How does a binder grip a surface where greasy side chains sit among charged and polar ones? This site on an antibiotic biosynthesis monooxygenase from Bacillales mixes all three across helices, loops and a strand. Burying hydrocarbon pays, but polar groups stripped of water need new partners.

Target: MIIVHANLQIKPDQEEAFLREVKAVIEATRKEEGNLSYELKKSVDQEHHYTMIELWKDMEAAQSHNTSEHFASFVNQARSLLAAPMELNLYKAERIQL

Starting nanobody: QVQLQESGGGSVQAGGSLRLSCVASGSITKIRFMDWYRQAPGKQRELVAGISSDGDIAYGDFVKGRFTISRDNAKNTVYLQMDSLKPEDTAVYYCAAFVLTPLGLYGYYWGHGTQVTVSS

Folding the sequences together gives this model.
């Protein structure tokens, strides 16, 4: 299983535009075969900070998303809305059964 | 593993011109797009210009035809021709790129920046 954290710092005056732009990539991503979860989370104590928390079946699924047109389109549209560079962190993980 | 190096910054009088260059090097399979951003002291970083591998170009609204972005794919290099420079163009200019590496993943990479100073 691959976990991805995409950290996004949004310009204060661009947050509404960002939330409109991100909706399309969320909807398209959740339709991808290897997507197990795709959730945008807002920080409660850092204003205008968001993390996309992603779960992928395997590296091939994560690579397919990362190279997809809907992700590239989102990155292209969002890069003028950011106050800092986007940060992508990938982890190999296994779910611990409880 | 991927490095971006800016050059061509400096000081110029208002109305003058500068040409910035940025070279991408290291473990590069493909560059999807390369961008110029700028940041003045106490200001947020803002997009100046961007160019995609397909040749699509975007400019920040403040550019108003004064700047021209271009690329040399053979050298993994992007250029910013800046004409009719104004004091408000004074900033650090950063190169950024969305790069596919041999790991089969795109990452976003930034240079260290080059200072542009426009005096009255």
């Amino acid at each position: 299983m691959i976990i991805v954290h995409a950290n996004l710092q949004i310009k204060p005056d661009q947050e509404e535009a960002f939330l409109r732009e991100v909706k399309a990539v969320i909807e398209a991503t959740r339709k991808e075969e290897g997507n197990l979860s795709y959730e945008l989370k807002k920080s409660v104590d850092q204003e205008h900070h968001y993390t996309m928390i992603e779960l992928w079946k395997d590296m091939e699924a994560a690579q397919s998303h990362n190279t997809s047109e809907h992700f590239a389109s989102f990155v292209n549209q969002a890069r003028s809305l950011l106050a800092a560079p986007m940060e992508l962190n990938l982890y190999k993980a296994e779910r611990i059964q409880l | 593993q991927v490095q971006l190096q800016e050059s061509g910054g400096g000081s110029v009088q208002a109305g003058g011109s500068l040409r910035l260059s940025c070279v991408a090097s290291g473990s590069i399979t493909k560059i999807r797009f390369m961008d110029w951003y700028r940041q003045a002291p106490g200001k947020q970083r803002e997009l100046v210009a961007g160019i995609s591998s397909d040749g699509d170009i975007a400019y920040g609204d403040f550019v108003k035809g004064r700047f021209t972005i271009s690329r040399d794919n053979a050298k993994n290099t992007v250029y910013l021709q800046m004409d009719s420079l104004k004091p408000e163009d004074t900033a650090v200019y950063y190169c950024a790129a969305f790069v596919l590496t041999p790991l089969g993943l795109y990452g976003y990479y930034w240079g260290h920046g080059t200072q542009v100073t426009v005096s009255s």

Every complex here is a computed model, and every outcome a prediction rather than a measurement. Numbering runs sequentially along each chain, without an antibody scheme. Each candidate mutates the baseline, the best binder so far.

What happens with T29I and Y108F? The binder's Thr29 has no steady target contact, while Tyr108, in its CDR3 loop, grazes target Arg79 and Met86.

Prediction: The candidate outperforms the starting design in silico and becomes the baseline. Ile29 stays unengaged, but Phe108 settles against target Val75, Met86 and Leu88. Shedding the hydroxyl probably suits this greasy patch, though the mutations are not tested separately.

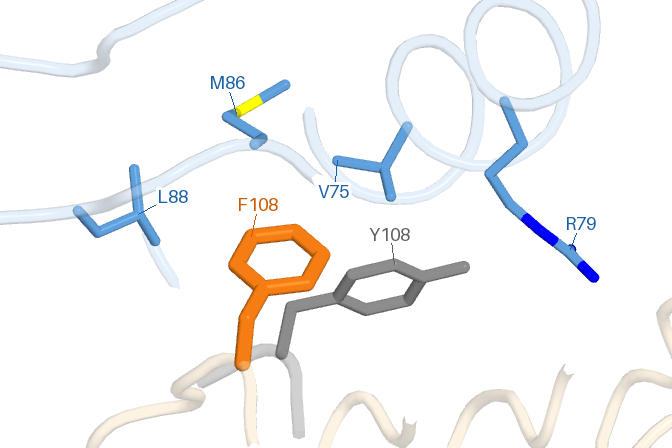
Y108F (old side chain gray, new orange) beside target Val75, Arg79, Met86 and Leu88 (blue). The close-ups each come from a single predicted structure, whose polar contacts are dashed; a bond that most other predictions lack is treated as absent in the text.

How do L100F and L105Y fare? In CDR3, Leu100 brushes target Thr67, and Leu105 rests against target Gln63, Asn66 and Leu90.

Prediction: Modelled stability is about level, so the baseline stays. Phe100 leans on target Thr67 and Tyr105 adds target Met59 and Ala62, but binder Phe98 loses target Phe71, perhaps cancelling the gains.

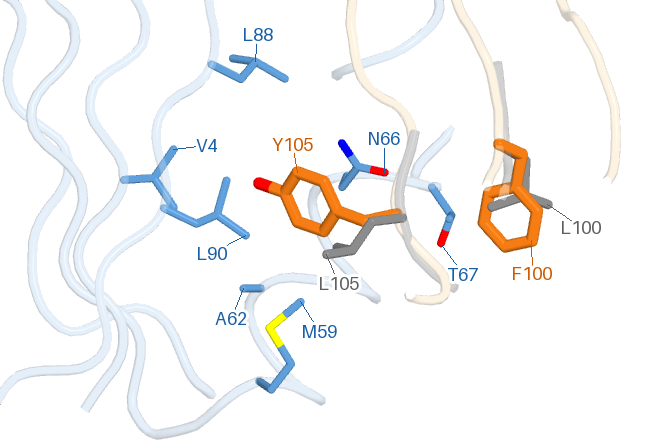
L105Y and L100F with target Met59, Ala62, Asn66, Thr67 and Leu90.

What about F33P with Y106T? Binder Phe33 covers target Val75, Asn76 and Arg79, while binder Tyr106 touches target Thr67 and hydrogen-bonds through its backbone to target Asn66.

Prediction: The pair underperforms badly in silico. No reliable pose emerges, so any explanation is tentative, but aromatic surface disappears and proline may distort CDR1.

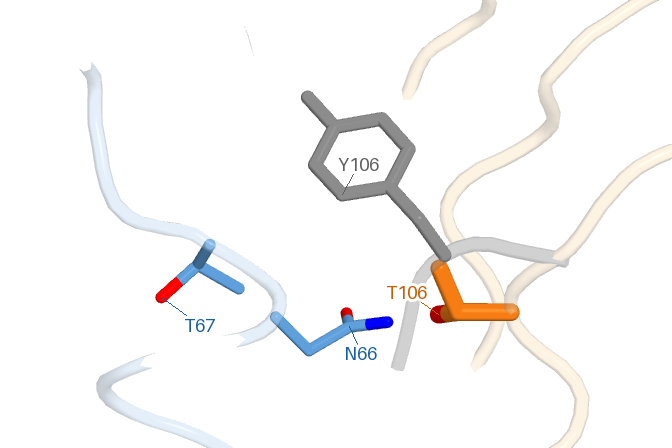
Y106T laid onto the baseline's pose, near target Asn66 and Thr67.

Where do A58K and F98W lead? Ala58, in CDR2, lacks a steady partner, and Phe98, in CDR3, meets target Phe71.

Prediction: Together they are predicted to stabilize the complex, and both carry forward. Lys58 reaches target Asn76, while Trp98 spans target Phe71, Val75 and Leu88, the last of which binder Phe108 gives up. The larger ring plausibly fills the hydrophobic patch better, although the lysine may contribute.

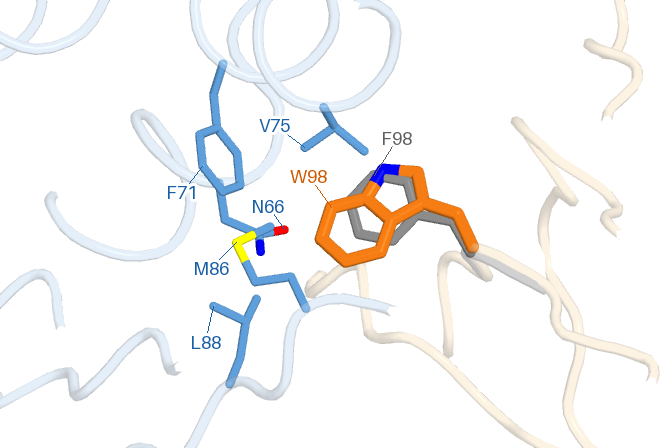
F98W among target Phe71, Val75, Met86 and Leu88.

What follows from D56G and Y106L? Binder Asp56 skims target Asn76, and binder Tyr106 engages target Asn66 and Thr67.

Prediction: This candidate is predicted to destabilize the complex greatly. Leu106 keeps both partners, but Gly56 has none, and the salt bridge from binder Arg32 to target Glu69 disappears. The cost may lie partly beyond the mutated positions.

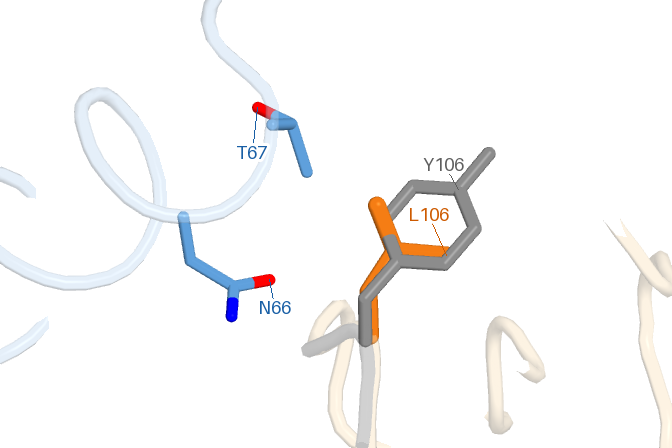
Y106L next to target Asn66 and Thr67.

How about F33W with F108L? Binder Phe33 lies on target Val75, Asn76 and Arg79, and binder Phe108 now contacts target Val75, Arg79, Pro85 and Met86.

Prediction: In silico, the combination underperforms the baseline. Trp33 loses target Asn76, and Leu108 only grazes target Met86. Thinner coverage is a likely cause, with either mutation possibly responsible.

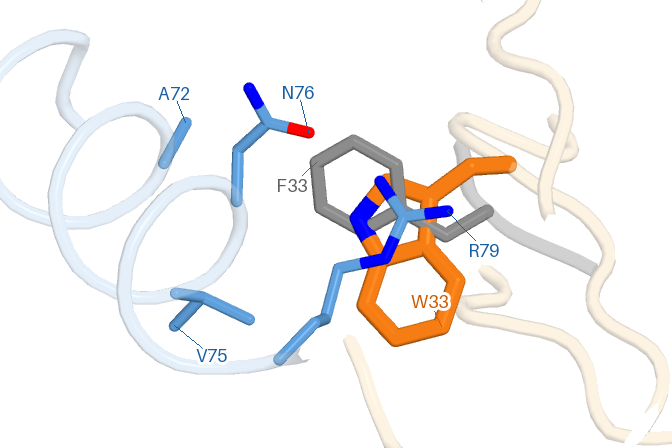
F33W with target Ala72, Val75, Asn76 and Arg79.

What do D35L and L105I do? Binder Asp35 forms a salt bridge with target Arg79, and binder Leu105 sits against target Gln63, Asn66 and Leu90.

Prediction: A large destabilization is predicted. Ile105 keeps the same neighbors, whereas Leu35 touches target Arg79 without balancing its charge. Binder Asp56 now pairs with that arginine, but may be a poor substitute. Isoleucine's different branching could also matter.

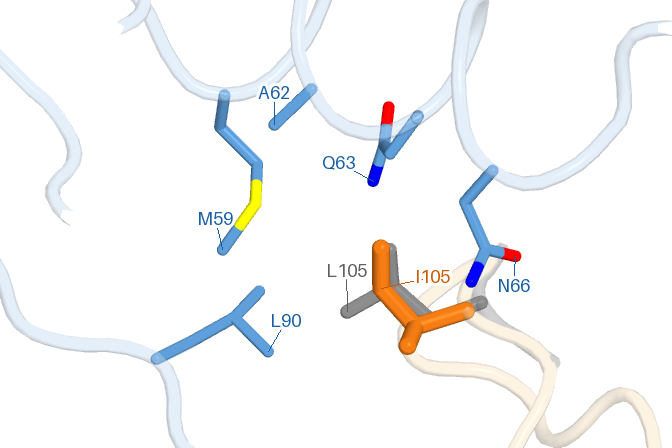
L105I beside target Gln63, Asn66 and Leu90.

And L105Q with F108L? Binder Leu105 reaches target Leu90 and its polar neighbors, while binder Phe108 covers the area around target Val75 and Met86.

Prediction: The candidate underperforms by a wide margin in silico. Its pose is too uncertain to assign contacts, though reducing hydrophobic surface at both positions could loosen CDR3's hold.

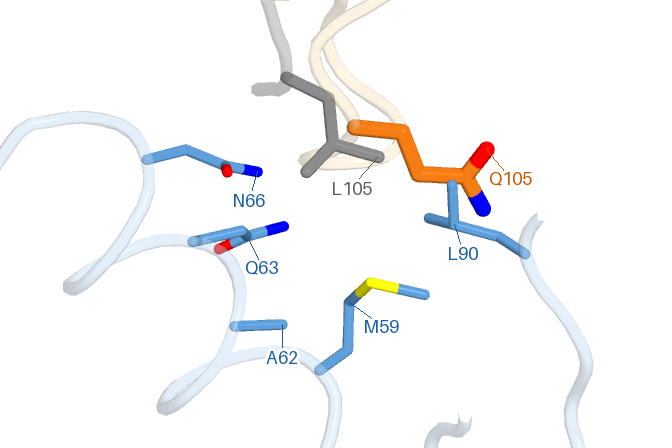
L105Q with target Ala62, Gln63, Asn66 and Leu90.

What does Y106L do alone? The binder's tyrosine lies against target Thr67, its backbone bonded to target Asn66.

Prediction: This mutation is predicted to destabilize the complex severely. Leu106 retains the backbone bond but trades target Thr67 for Phe71, and binder Arg32 again loses target Glu69. The ring may help set the binder's overall seating, and its loss could suffice to explain the earlier result with D56G.

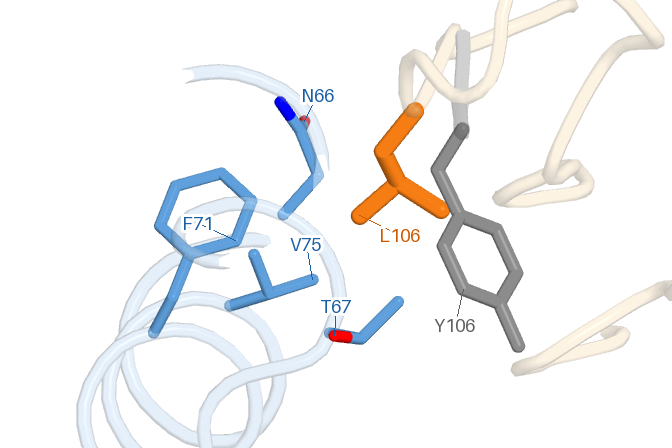
Y106L among target Asn66, Thr67, Phe71 and Val75.

How do G50N and Y106I compare with the baseline? Binder Gly50 scarcely reaches target Arg79, and binder Tyr106 meets target Asn66 and Thr67.

Prediction: They underperform heavily in silico, without a dependable pose. Losing the tyrosine is a reasonable suspect, though asparagine might also crowd the space glycine leaves open.

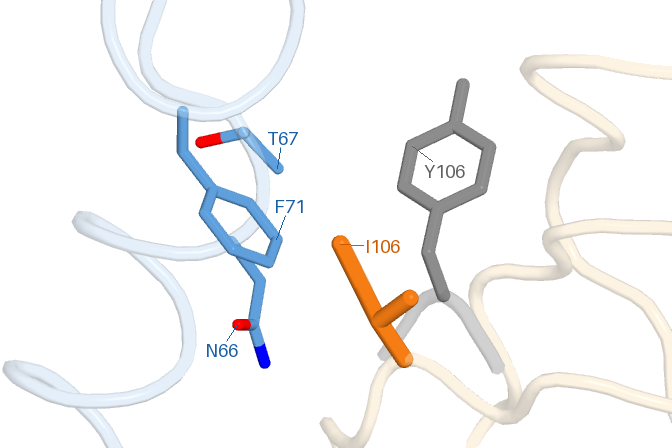
Y106I near target Asn66, Thr67 and Phe71.

What comes of I51D and L105N? Binder Ile51 lightly touches target Arg79, while binder Leu105 contacts target Gln63, Asn66 and Leu90.

Prediction: The modelled complex is strongly destabilized. Asn105 retains only target Asn66, and Asp51 remains marginal to the interface. The polar amide probably replaces leucine's packing poorly, and the new charge might disturb the nanobody itself.

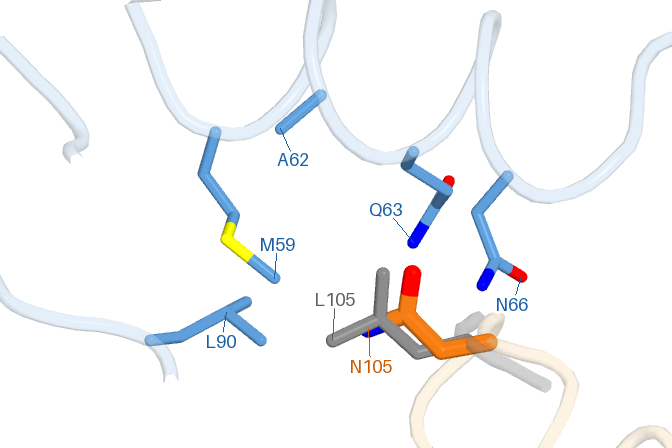
L105N alongside target Gln63, Asn66 and Leu90.

What if F33K accompanies L105F? Binder Phe33 rests on target Val75, Asn76 and Arg79, and binder Leu105 on target Gln63, Asn66 and Leu90.

Prediction: The pair sharply underperforms in silico. Phe105 keeps its partners and adds target Ala62. Lys33 hydrogen-bonds to target Asn76, but abandons Val75 and puts positive charge beside Arg79, suggesting repulsion. Binder Arg32 also loses its salt bridge.

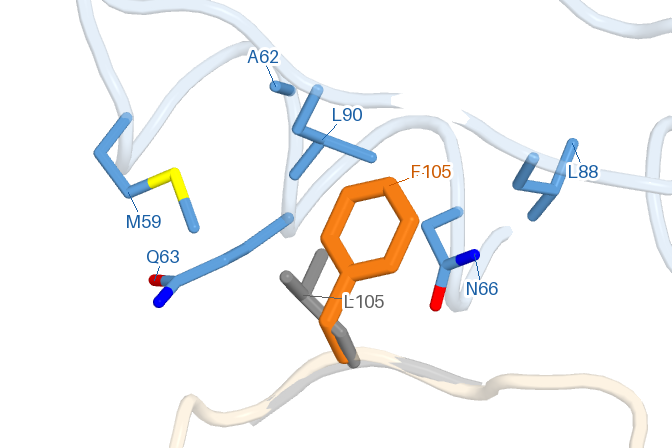
L105F with target Ala62, Gln63, Asn66 and Leu90.

How does F108W fare? The binder's phenylalanine touches target Val75, Arg79, Pro85 and Met86.

Prediction: Tryptophan outperforms it in silico and joins the baseline. Trp108 keeps those partners except Pro85, and binder Trp98 gains target Met86. The broad rings likely fit this patch better together.

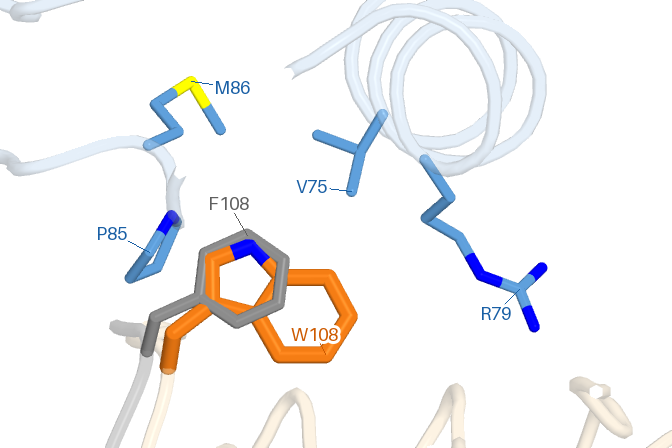
F108W against target Val75, Arg79, Pro85 and Met86.

What about L100I, where the binder's leucine just brushes target Thr67?

Prediction: The swap is predicted to destabilize the complex greatly. Ile100 grazes target Asn66, binder Tyr106 loses its backbone bond to that residue, and binder Arg32 parts from target Glu69. Branching nearer the backbone may reshape CDR3, which would fit the earlier tolerance of phenylalanine here.

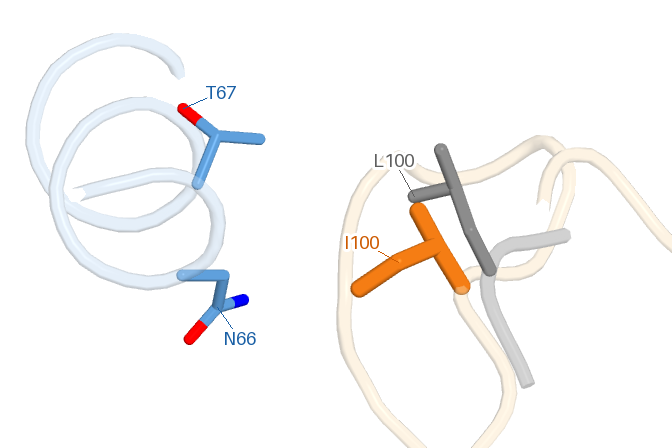
L100I near target Asn66 and Thr67.

Where do L103P and Y106D lead? Binder Leu103 and Tyr106 make backbone hydrogen bonds to target Gln63 and Asn66 respectively, and the tyrosine also touches target Thr67.

Prediction: In silico, this candidate underperforms drastically. Pro103 preserves its bond, but Asp106 merely rests against target Asn66, and binder Leu105 slips off target Gln63 and Asn66. A short, charged replacement for tyrosine probably unsettles the loop, as might proline.

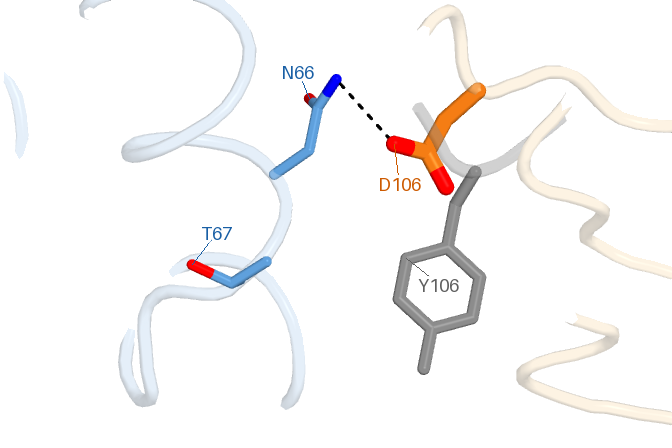
Y106D beside target Asn66 and Thr67.

What happens with D35Y and G50R? Binder Asp35 pairs with the charge of target Arg79, which binder Gly50 hardly touches.

Prediction: The mutations are predicted to destabilize the complex severely. Tyr35 contacts target Arg79 without a salt bridge, and Arg50 hydrogen-bonds to target Asn76. Binder Phe33, Leu47 and Lys58 all lose packing, suggesting crowding on top of a poorer charge match.

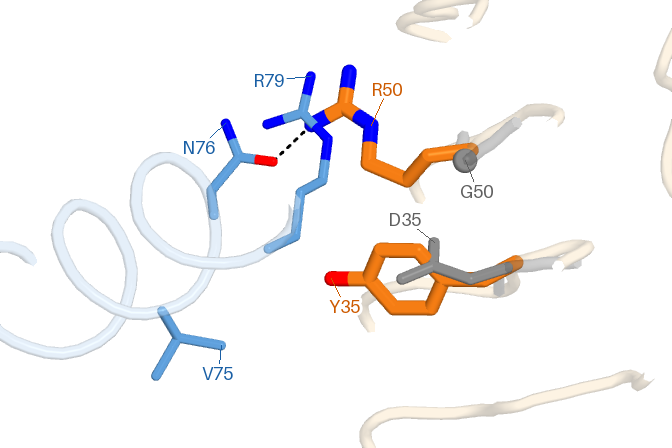
G50R and D35Y with target Val75, Asn76 and Arg79.

The best design overall carries T29I, A58K, F98W and Y108W. It far outperforms the starting nanobody in silico, with a confidently modelled interface.

Final nanobody: QVQLQESGGGSVQAGGSLRLSCVASGSIIKIRFMDWYRQAPGKQRELVAGISSDGDIKYGDFVKGRFTISRDNAKNTVYLQMDSLKPEDTAVYYCAAWVLTPLGLYGWYWGHGTQVTVSS

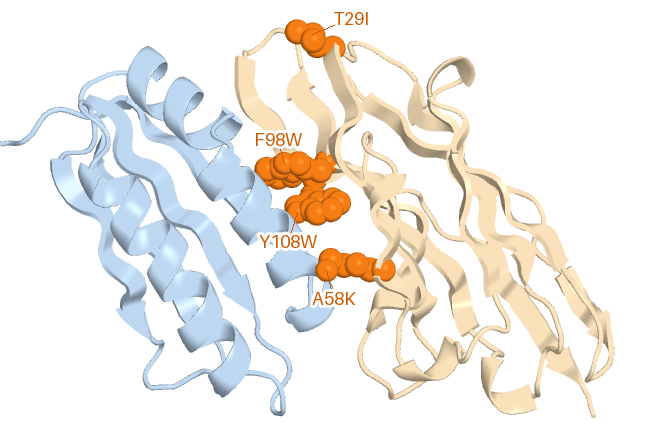
The final complex, with the target pale blue, the binder pale orange and side chains that differ from the start as orange spheres.

For this target, the predictions favor broad aromatic rings at binder positions 98 and 108, together covering target Phe71, Val75, Met86 and Leu88. Around target Arg79, they favor binder Phe33 for packing and Asp35 for charge, while binder Arg32 pairs with target Glu69. Along target Gln63, Asn66 and Thr67, they favor CDR3 backbone hydrogen bonds, binder Tyr106, and leucine or possibly tyrosine at position 105.

The clearest things to avoid are leucine at binder position 106 and isoleucine at 100, each costly alone in the models. Paired mutations also caution against leucine at 108, polar amides at 105, added bulk at 50 and new positive charge close to target Arg79.